# Fitting a nanobody to the surface of NlpD

How does a binder cover a surface where greasy side chains lie close to charged ones? Burying hydrocarbon is usually favorable, but taking water away from a charge is costly unless a partner replaces it. That is the problem at this site on the murein hydrolase activator NlpD from Paraburkholderia.

The target sequence, possibly a single domain: MLAWPLRGPVLKRFVPGKTNGIVIGGQAGEPVRAAAAGRVVYAGTGIPAYGPLVIIKHNDSLITAYGQNGKLLVQEGEAVTQGQPVGEVGQDSNGIASIQFEVRQDGRPADPLAWLPR

The starting binder, a 125-residue nanobody: QVQLVESGGGSVQAGGSLRLSCAASGSTSSINIMGWFRQAPGKEREGVAALLTRGGKTYYANSVKGRFTVSLDNAKNTVYLQMNSLKPEDTALYYCAASELSSKRPLNKDIMFYWGQGTQVTVSA

Predicted starting complex, target first:
């Protein structure tokens, strides 16, 4: 069961084959929170399109990814609880304060809205 | 967007060899990790071999060290897995995978963002 990593409007939706998740609007510096308990398997800036990025493994088949952070608050290997701050909202290339949020099941992108509460 | 297409799977007797190929196309210039994973029936997908596209450093699961070799042809954007001294335990669906991420543990399925369809390798006793 996933919790919203950021409370805000969904600015872009998941489109199979075109997008890998959703974009959630917020305010710069607002906490980005772990959607579930797990272990951080990546924290860094290695993919320019994702900006500062956190990836959390929740079980053998499920990970979440949190892109476009302005600041990362966790490191690879760290255990996190649901709702724990893992980053702070940054800005996209247009200056829009938002985060990229992905859910991947067995490596494949899935629609995060199917996993998040209403 | 990166597409990966595997080939070279098939059936072989124990002790035999196979060479898998994975052709990458699309936006491949940002790929930092390419590698091979496999999944046997009833088991989790596991890392087999991977390489860093910059510098060429390679990584192997303990179960395949000394038998399998991963390599990259940059001109063709193709990664290979040479599998020698095959055992029935190597029977699995083999997947090519790639990522733009940098990692000290590149045999980690959780950081792979691109996957091929898989190619079957069957090793009979």
């Amino acid at each position: 069961m996933l919790a919203w990593p950021l409370r805000g409007p969904v600015l872009k939706r998941f489109v199979p084959g075109k997008t890998n998740g959703i974009v959630i609007g917020g305010q710069a510096g607002e906490p980005v929170r772990a959607a579930a308990a797990g272990r951080v398997v990546y924290a860094g800036t290695g993919i320019p399109a994702y900006g500062p990025l956190v990836i959390i493994k929740h079980n053998d088949s499920l990970i979440t990814a949190y892109g476009q952070n302005g600041k990362l608050l966790v490191q690879e290997g760290e255990a996190v609880t649901q709702g724990q701050p893992v980053g702070e909202v940054g800005q996209d290339s247009n200056g829009i304060a938002s985060i990229q949020f992905e859910v991947r099941q067995d490596g494949r992108p899935a629609d995060p809205l199917a996993w998040l509460p209403r | 967007q990166v597409q990966l297409v595997e080939s070279g799977g098939g059936s072989v007797q124990a002790g035999g060899s196979l060479r898998l190929s994975c052709a990458a196309s699309g936006s491949t210039s940002s790929i930092n990790i390419m590698g091979w994973f496999r999944q046997a029936p009833g088991k989790e997908r596991e890392g087999v071999a991977a390489l860093l596209t910059r510098g060429g450093k390679t990584y192997y699961a303990n179960s395949v060290k000394g038998r399998f070799t991963v390599s990259l042809d940059n001109a063709k954007n193709t990664v290979y897995l040479q599998m020698n001294s095959l055992k029935p335990e190597d029977t699995a669906l083999y997947y090519c995978a790639a990522s733009e991420l940098s990692s000290k543990r590149p045999l980690n399925k959780d950081i792979m963002f691109y996957w091929g369809q898989g190619t079957q390798v069957t090793v009979s006793a």

All structures and binding effects here are computed, not measured. Numbering is sequential along each chain and follows no antibody scheme. Mutations are always in the binder, and each variant is compared with the baseline, the best design so far.

## The CDR3 loop

Most starting contacts come from the binder's CDR3 loop, where Leu101 rests against target Tyr42 and Ile47. What does L101Y do there? Predicted affinity falls, and the model cannot place the binder reliably. A rigid ring with a hydroxyl may fit this spot less well than leucine.

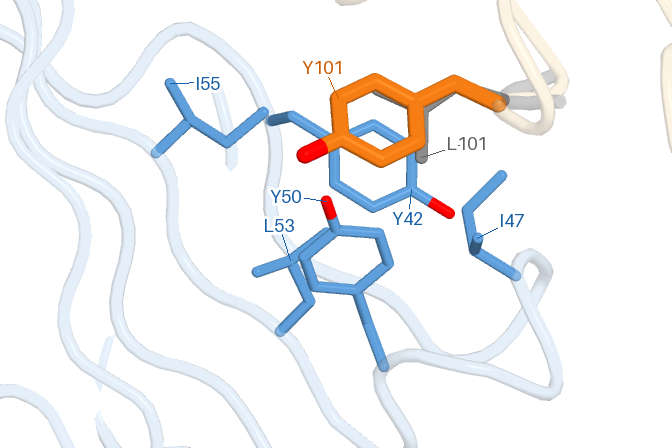
L101Y near Tyr42, Ile47 and Ile55, with the old side chain gray, the new one orange and target residues blue. The close-ups each come from a single predicted structure, whose polar contacts are dashed; some don't hold up in repeat predictions, and the text doesn't count them.

Binder Ser103 only grazes target Glu76. How does S103H fare? It is predicted to be beneficial and joins the baseline. Histidine brushes target Val41 and Glu76, and the backbone of binder Gly116 gains a hydrogen bond to target Arg108. The longer polar side chain may suit Glu76, though such light contact explains little.

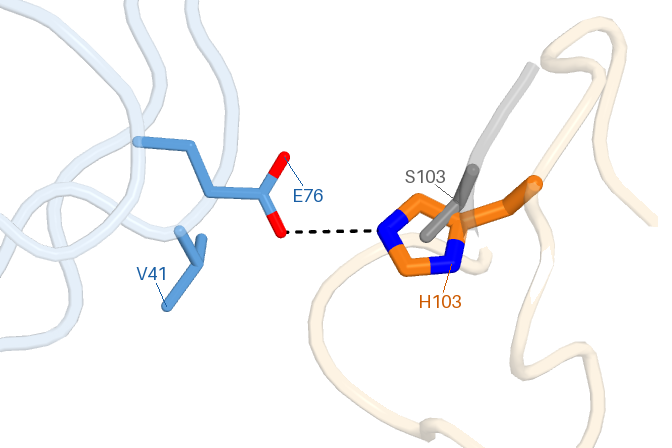
S103H beside target Val41 and Glu76.

Binder Glu100 lies on target Ile47, while Asp110 touches target Val41 and forms a salt bridge with Lys57. What follows from E100P+D110E? Predicted affinity decreases. Proline still meets Ile47, and glutamate keeps its predecessor's contacts while adding target Ile63, so the contacts leave the loss unexplained.

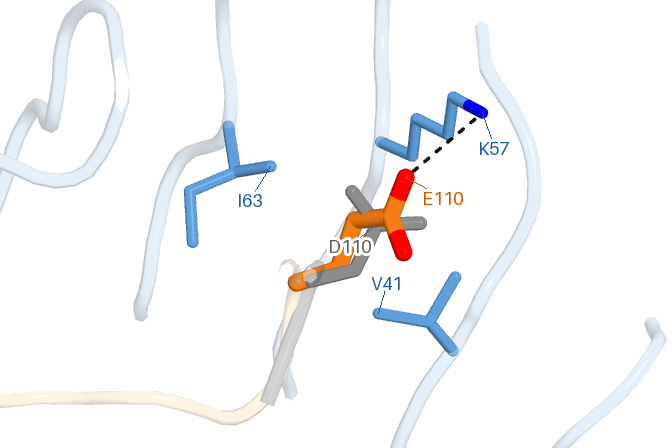
D110E with target Val41, Lys57 and Ile63.

Consider binder Glu100 on target Ile47, Leu101 against target Tyr42, Gly46 and Ile47, and Ser102, which has no steady partner. What about E100W+L101I+S102D? The combination is expected to hurt. Tryptophan spreads over target Ile47, Tyr50, Leu53 and Ile55, isoleucine meets Tyr42, Ile47 and Ile55, and aspartate skims Tyr42. However, binder Phe113 trades target Ile47 for Ile63, and binder Glu44 and Lys109 lose contact with target Asp60. New packing may come at the neighbors' expense, though no single mutation can be blamed.

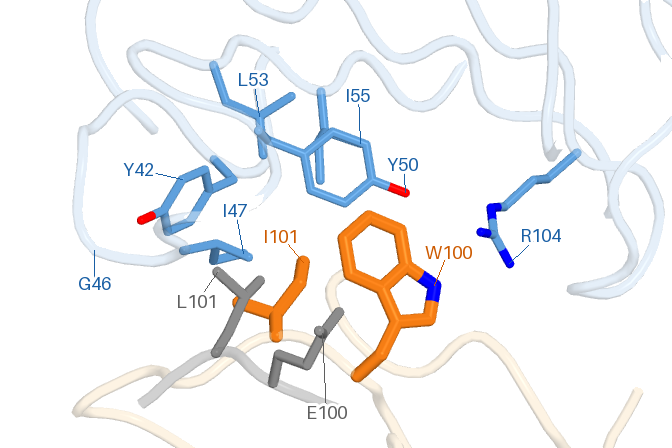
L101I and E100W among target Tyr42, Ile47, Tyr50 and Ile55.

Binder Thr28, in CDR1, and Arg105 have no steady target contact in this baseline, while Glu100 touches target Ile47. Where does T28I+E100P+R105S lead? Predicted affinity rises, and all three mutations are kept. Proline stays on Ile47 and the other two remain unengaged. Proline might stiffen the loop, but it also appeared in a weaker variant, and the credit cannot be divided.

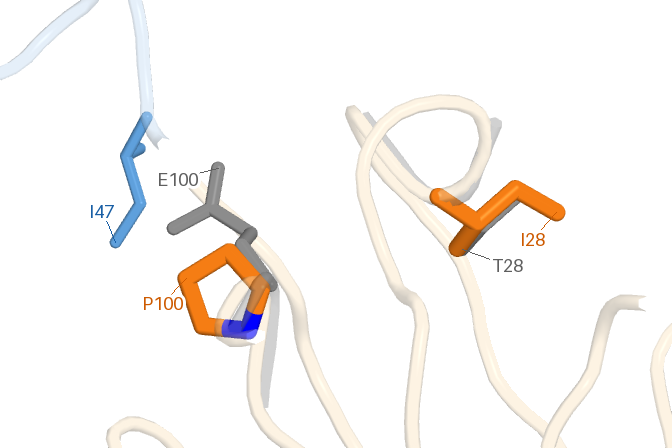
E100P and T28I, shown with target Ile47.

## The hydrophobic patch and Lys57

Binder Pro100 touches target Ile47, and Asp110 pairs with target Lys57 while leaning on Ile63. Binder Phe113 covers target Ile47, Tyr50 and Ile55, its backbone hydrogen-bonded to Arg104. What happens with P100Y+D110Y+F113Q? Predicted affinity falls steeply, and no dependable arrangement emerges. Removing the charge and making position 113 polar are both plausible causes.

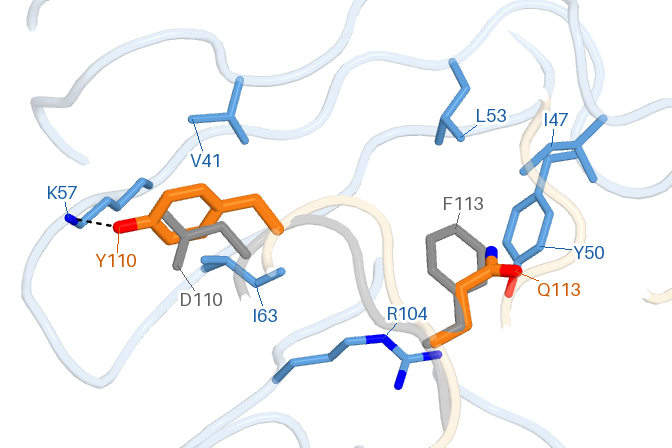
F113Q and D110Y with target Ile47, Tyr50, Lys57, Ile63 and Arg104.

Binder Leu101 still sits against target Tyr42 and Ile47. How does L101Y behave in the altered loop? The result is a large predicted loss, again with uncertain placement. Seeing this in two backgrounds suggests that tyrosine itself is a poor fit.

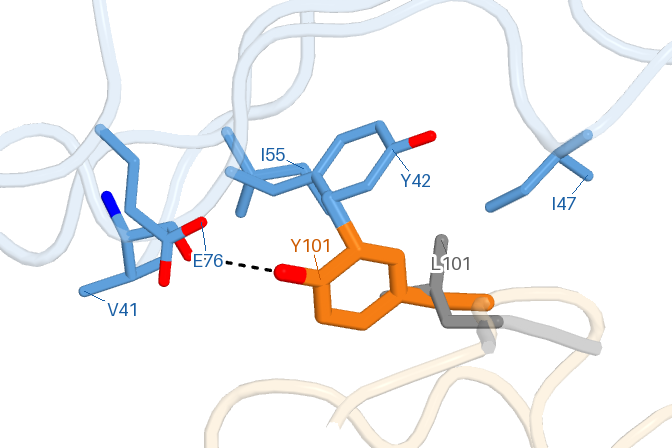
L101Y near target Tyr42, Ile47 and Ile55.

Binder Asp110 has both a charged neighbor, target Lys57, and a greasy one, Ile63. What does D110L make of them? It is predicted to be strongly deleterious, leaving no trustworthy model of the complex. Leucine resembles aspartate in shape but cannot form a salt bridge, so the charge probably matters.

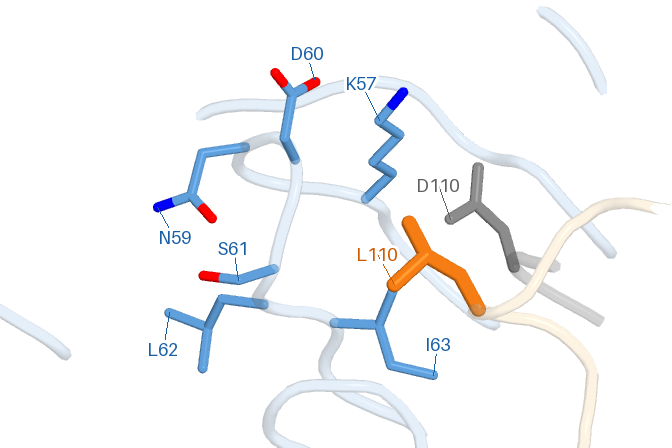
D110L near target Lys57, Asp60 and Ile63.

Binder Pro100, Leu101 and Phe113 all touch target Ile47; Leu101 also meets Tyr42, and Phe113 meets Tyr50, Ile55 and Arg104. How does P100F+L101I+F113W compare? Predicted affinity decreases sharply. Phenylalanine reaches target Ile47, Tyr50 and Leu53, while isoleucine retains only Tyr42. Tryptophan hydrogen-bonds to Tyr50 and adds target Ala65, but leaves Ile47. The binder shifts, and its Trp115 loses a backbone hydrogen bond to target Arg108. Two bulkier residues may overfill the patch.

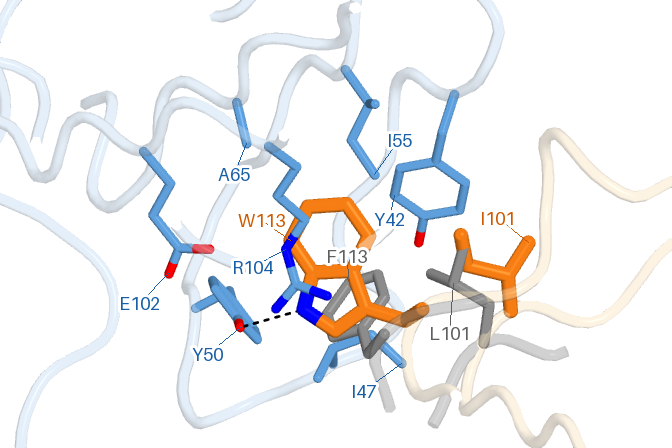
F113W and L101I with target Tyr42, Ile47, Tyr50, Ala65 and Arg104.

What does F113V alone do, replacing the ring that lies on target Ile47, Tyr50 and Ile55? It is expected to hurt badly, and the binder finds no convincing position. Valine is hydrophobic, but probably too short to span those residues.

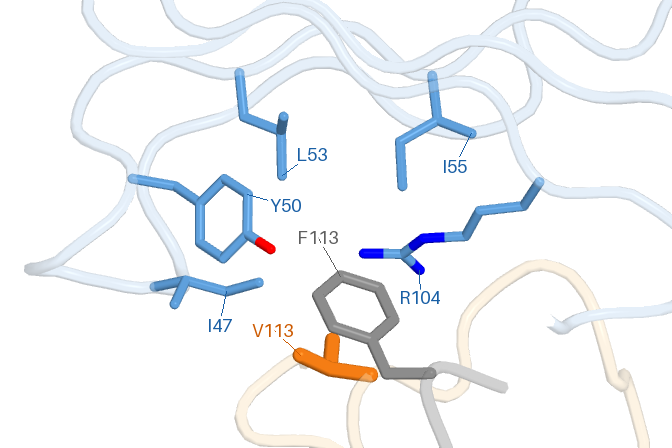
F113V facing target Ile47, Tyr50, Ile55 and Arg104.

Binder Leu101 contacts target Tyr42 and Ile47, whereas Asn108 has no lasting partner. What comes of L101I+N108I? Predicted affinity increases, and both mutations enter the baseline. Ile101 keeps the same neighbors and Ile108 makes no steady contact, so the contacts do not account for the gain. L101I was also in two weaker variants, and neither mutation is tested alone.

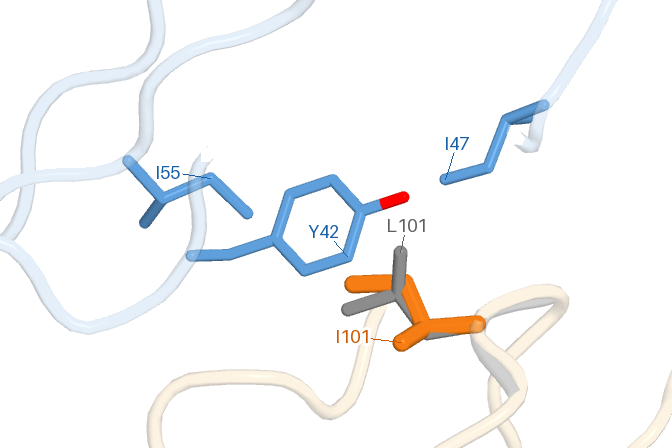
L101I with target Tyr42, Ile47 and Ile55.

Besides resting on target Ile47, Tyr50 and Ile55, binder Phe113 bonds to target Arg104 through its backbone. What is the effect of F113P? Predicted affinity falls a long way, with no credible bound arrangement. Proline lacks both the aromatic ring and a backbone NH, so packing and hydrogen bonding may both suffer.

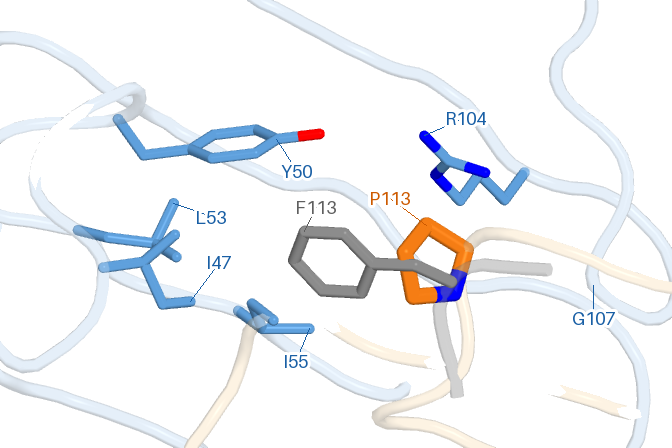
F113P near target Ile47, Tyr50, Ile55 and Arg104.

## The charged edge and the rim of the patch

Binder Asp110 pairs with target Lys57 and touches Ile63. How does D110E do by itself? It brings a predicted gain and is carried forward. Glutamate preserves both interactions, and binder His103 now settles against target Glu76. The extra methylene may ease the salt bridge's geometry in this loop, although the earlier loss with E100P+D110E suggests that context matters.

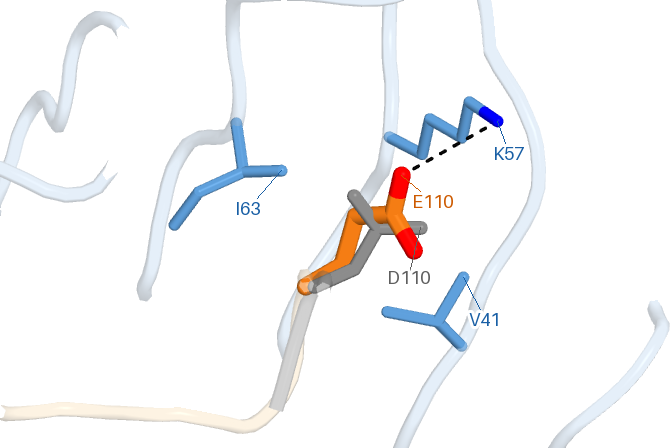
D110E beside target Val41, Lys57 and Ile63.

With binder Glu110 now meeting target Lys57 and Ile63, what does E110L do? It is predicted to be highly deleterious, and the binder's placement becomes unreliable. As with aspartate, losing the carboxylate likely deprives Lys57 of a partner.

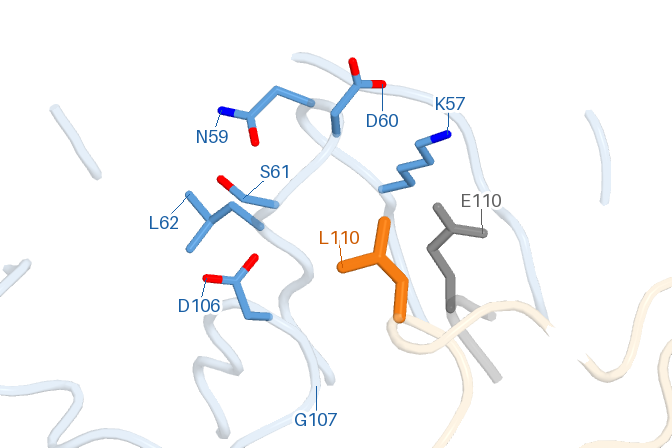
E110L near target Lys57 and Asp60.

Binder Pro100 sits on target Ile47. What changes with P100V? It is predicted to be neutral, so proline stays. Valine touches target Tyr50 instead, binder Gln1 reaches target Gly17, and binder His103 swaps target Glu76 for Tyr42. These exchanges may roughly cancel, suggesting that either compact nonpolar residue serves.

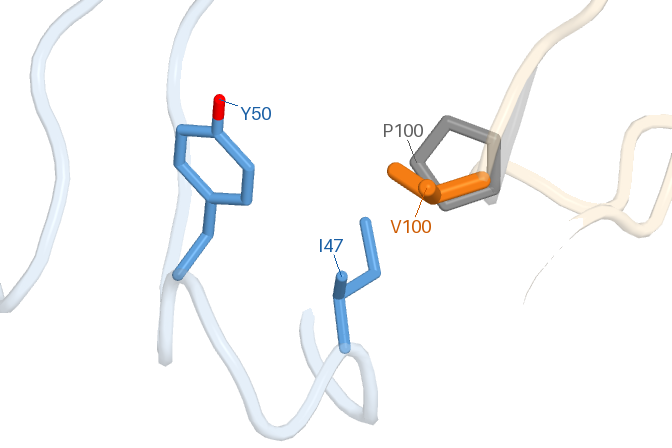
P100V with target Ile47 and Tyr50.

Binder Lys109 hydrogen-bonds to the backbone of target Asp60, yet lies near the like charge of target Lys57. Which way does K109S tip the balance? Predicted affinity decreases greatly. Serine makes no steady contact, although binder Phe113 gains packing against target Arg104. The hydrogen bond apparently outweighs any repulsion.

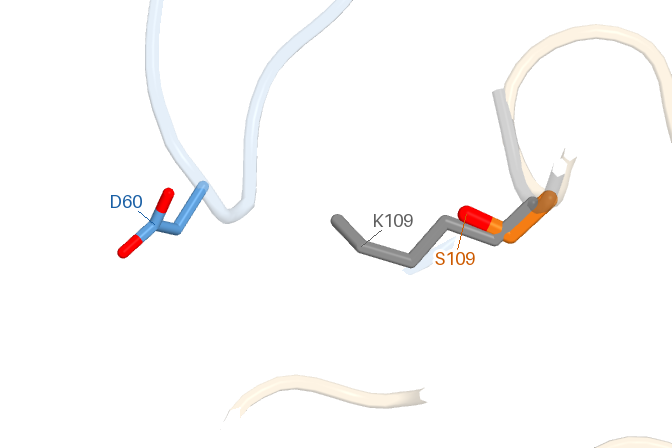
K109S near target Asp60.

## The whole interface

The best design carries T28I+E100P+L101I+S103H+R105S+N108I+D110E. Its predicted affinity is far above that of the start, and its interface is modelled with confidence.

Its sequence is: QVQLVESGGGSVQAGGSLRLSCAASGSISSINIMGWFRQAPGKEREGVAALLTRGGKTYYANSVKGRFTVSLDNAKNTVYLQMNSLKPEDTALYYCAASPISHKSPLIKEIMFYWGQGTQVTVSA

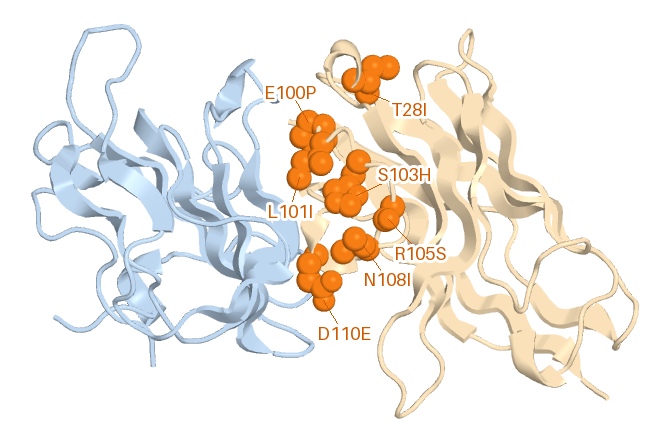
The final complex, with the target pale blue, the binder pale orange and side chains that differ from the start as orange spheres.

What does this target want? The predictions favor phenylalanine at binder position 113, resting on target Tyr50 with a backbone hydrogen bond to Arg104. They favor an acid at 110, glutamate in the final loop, to pair with target Lys57, and lysine at 109 to reach the backbone of target Asp60.

Around these, the predictions favor proline or valine at 100, leucine or isoleucine at 101 against target Tyr42 and Ile47, and histidine at 103, which hydrogen-bonds to target Glu76 in the final model. Two unvaried framework residues also make contact: Glu44 forms a salt bridge with target Lys57, and Trp115 lies on target Gly107.

The predictions argue against tyrosine at 101, shortening Lys109 to serine, removing the charge at 110, and replacing Phe113 with smaller residues. Large aromatics at 100 and tryptophan at 113 also look unpromising, though they appear only in combinations.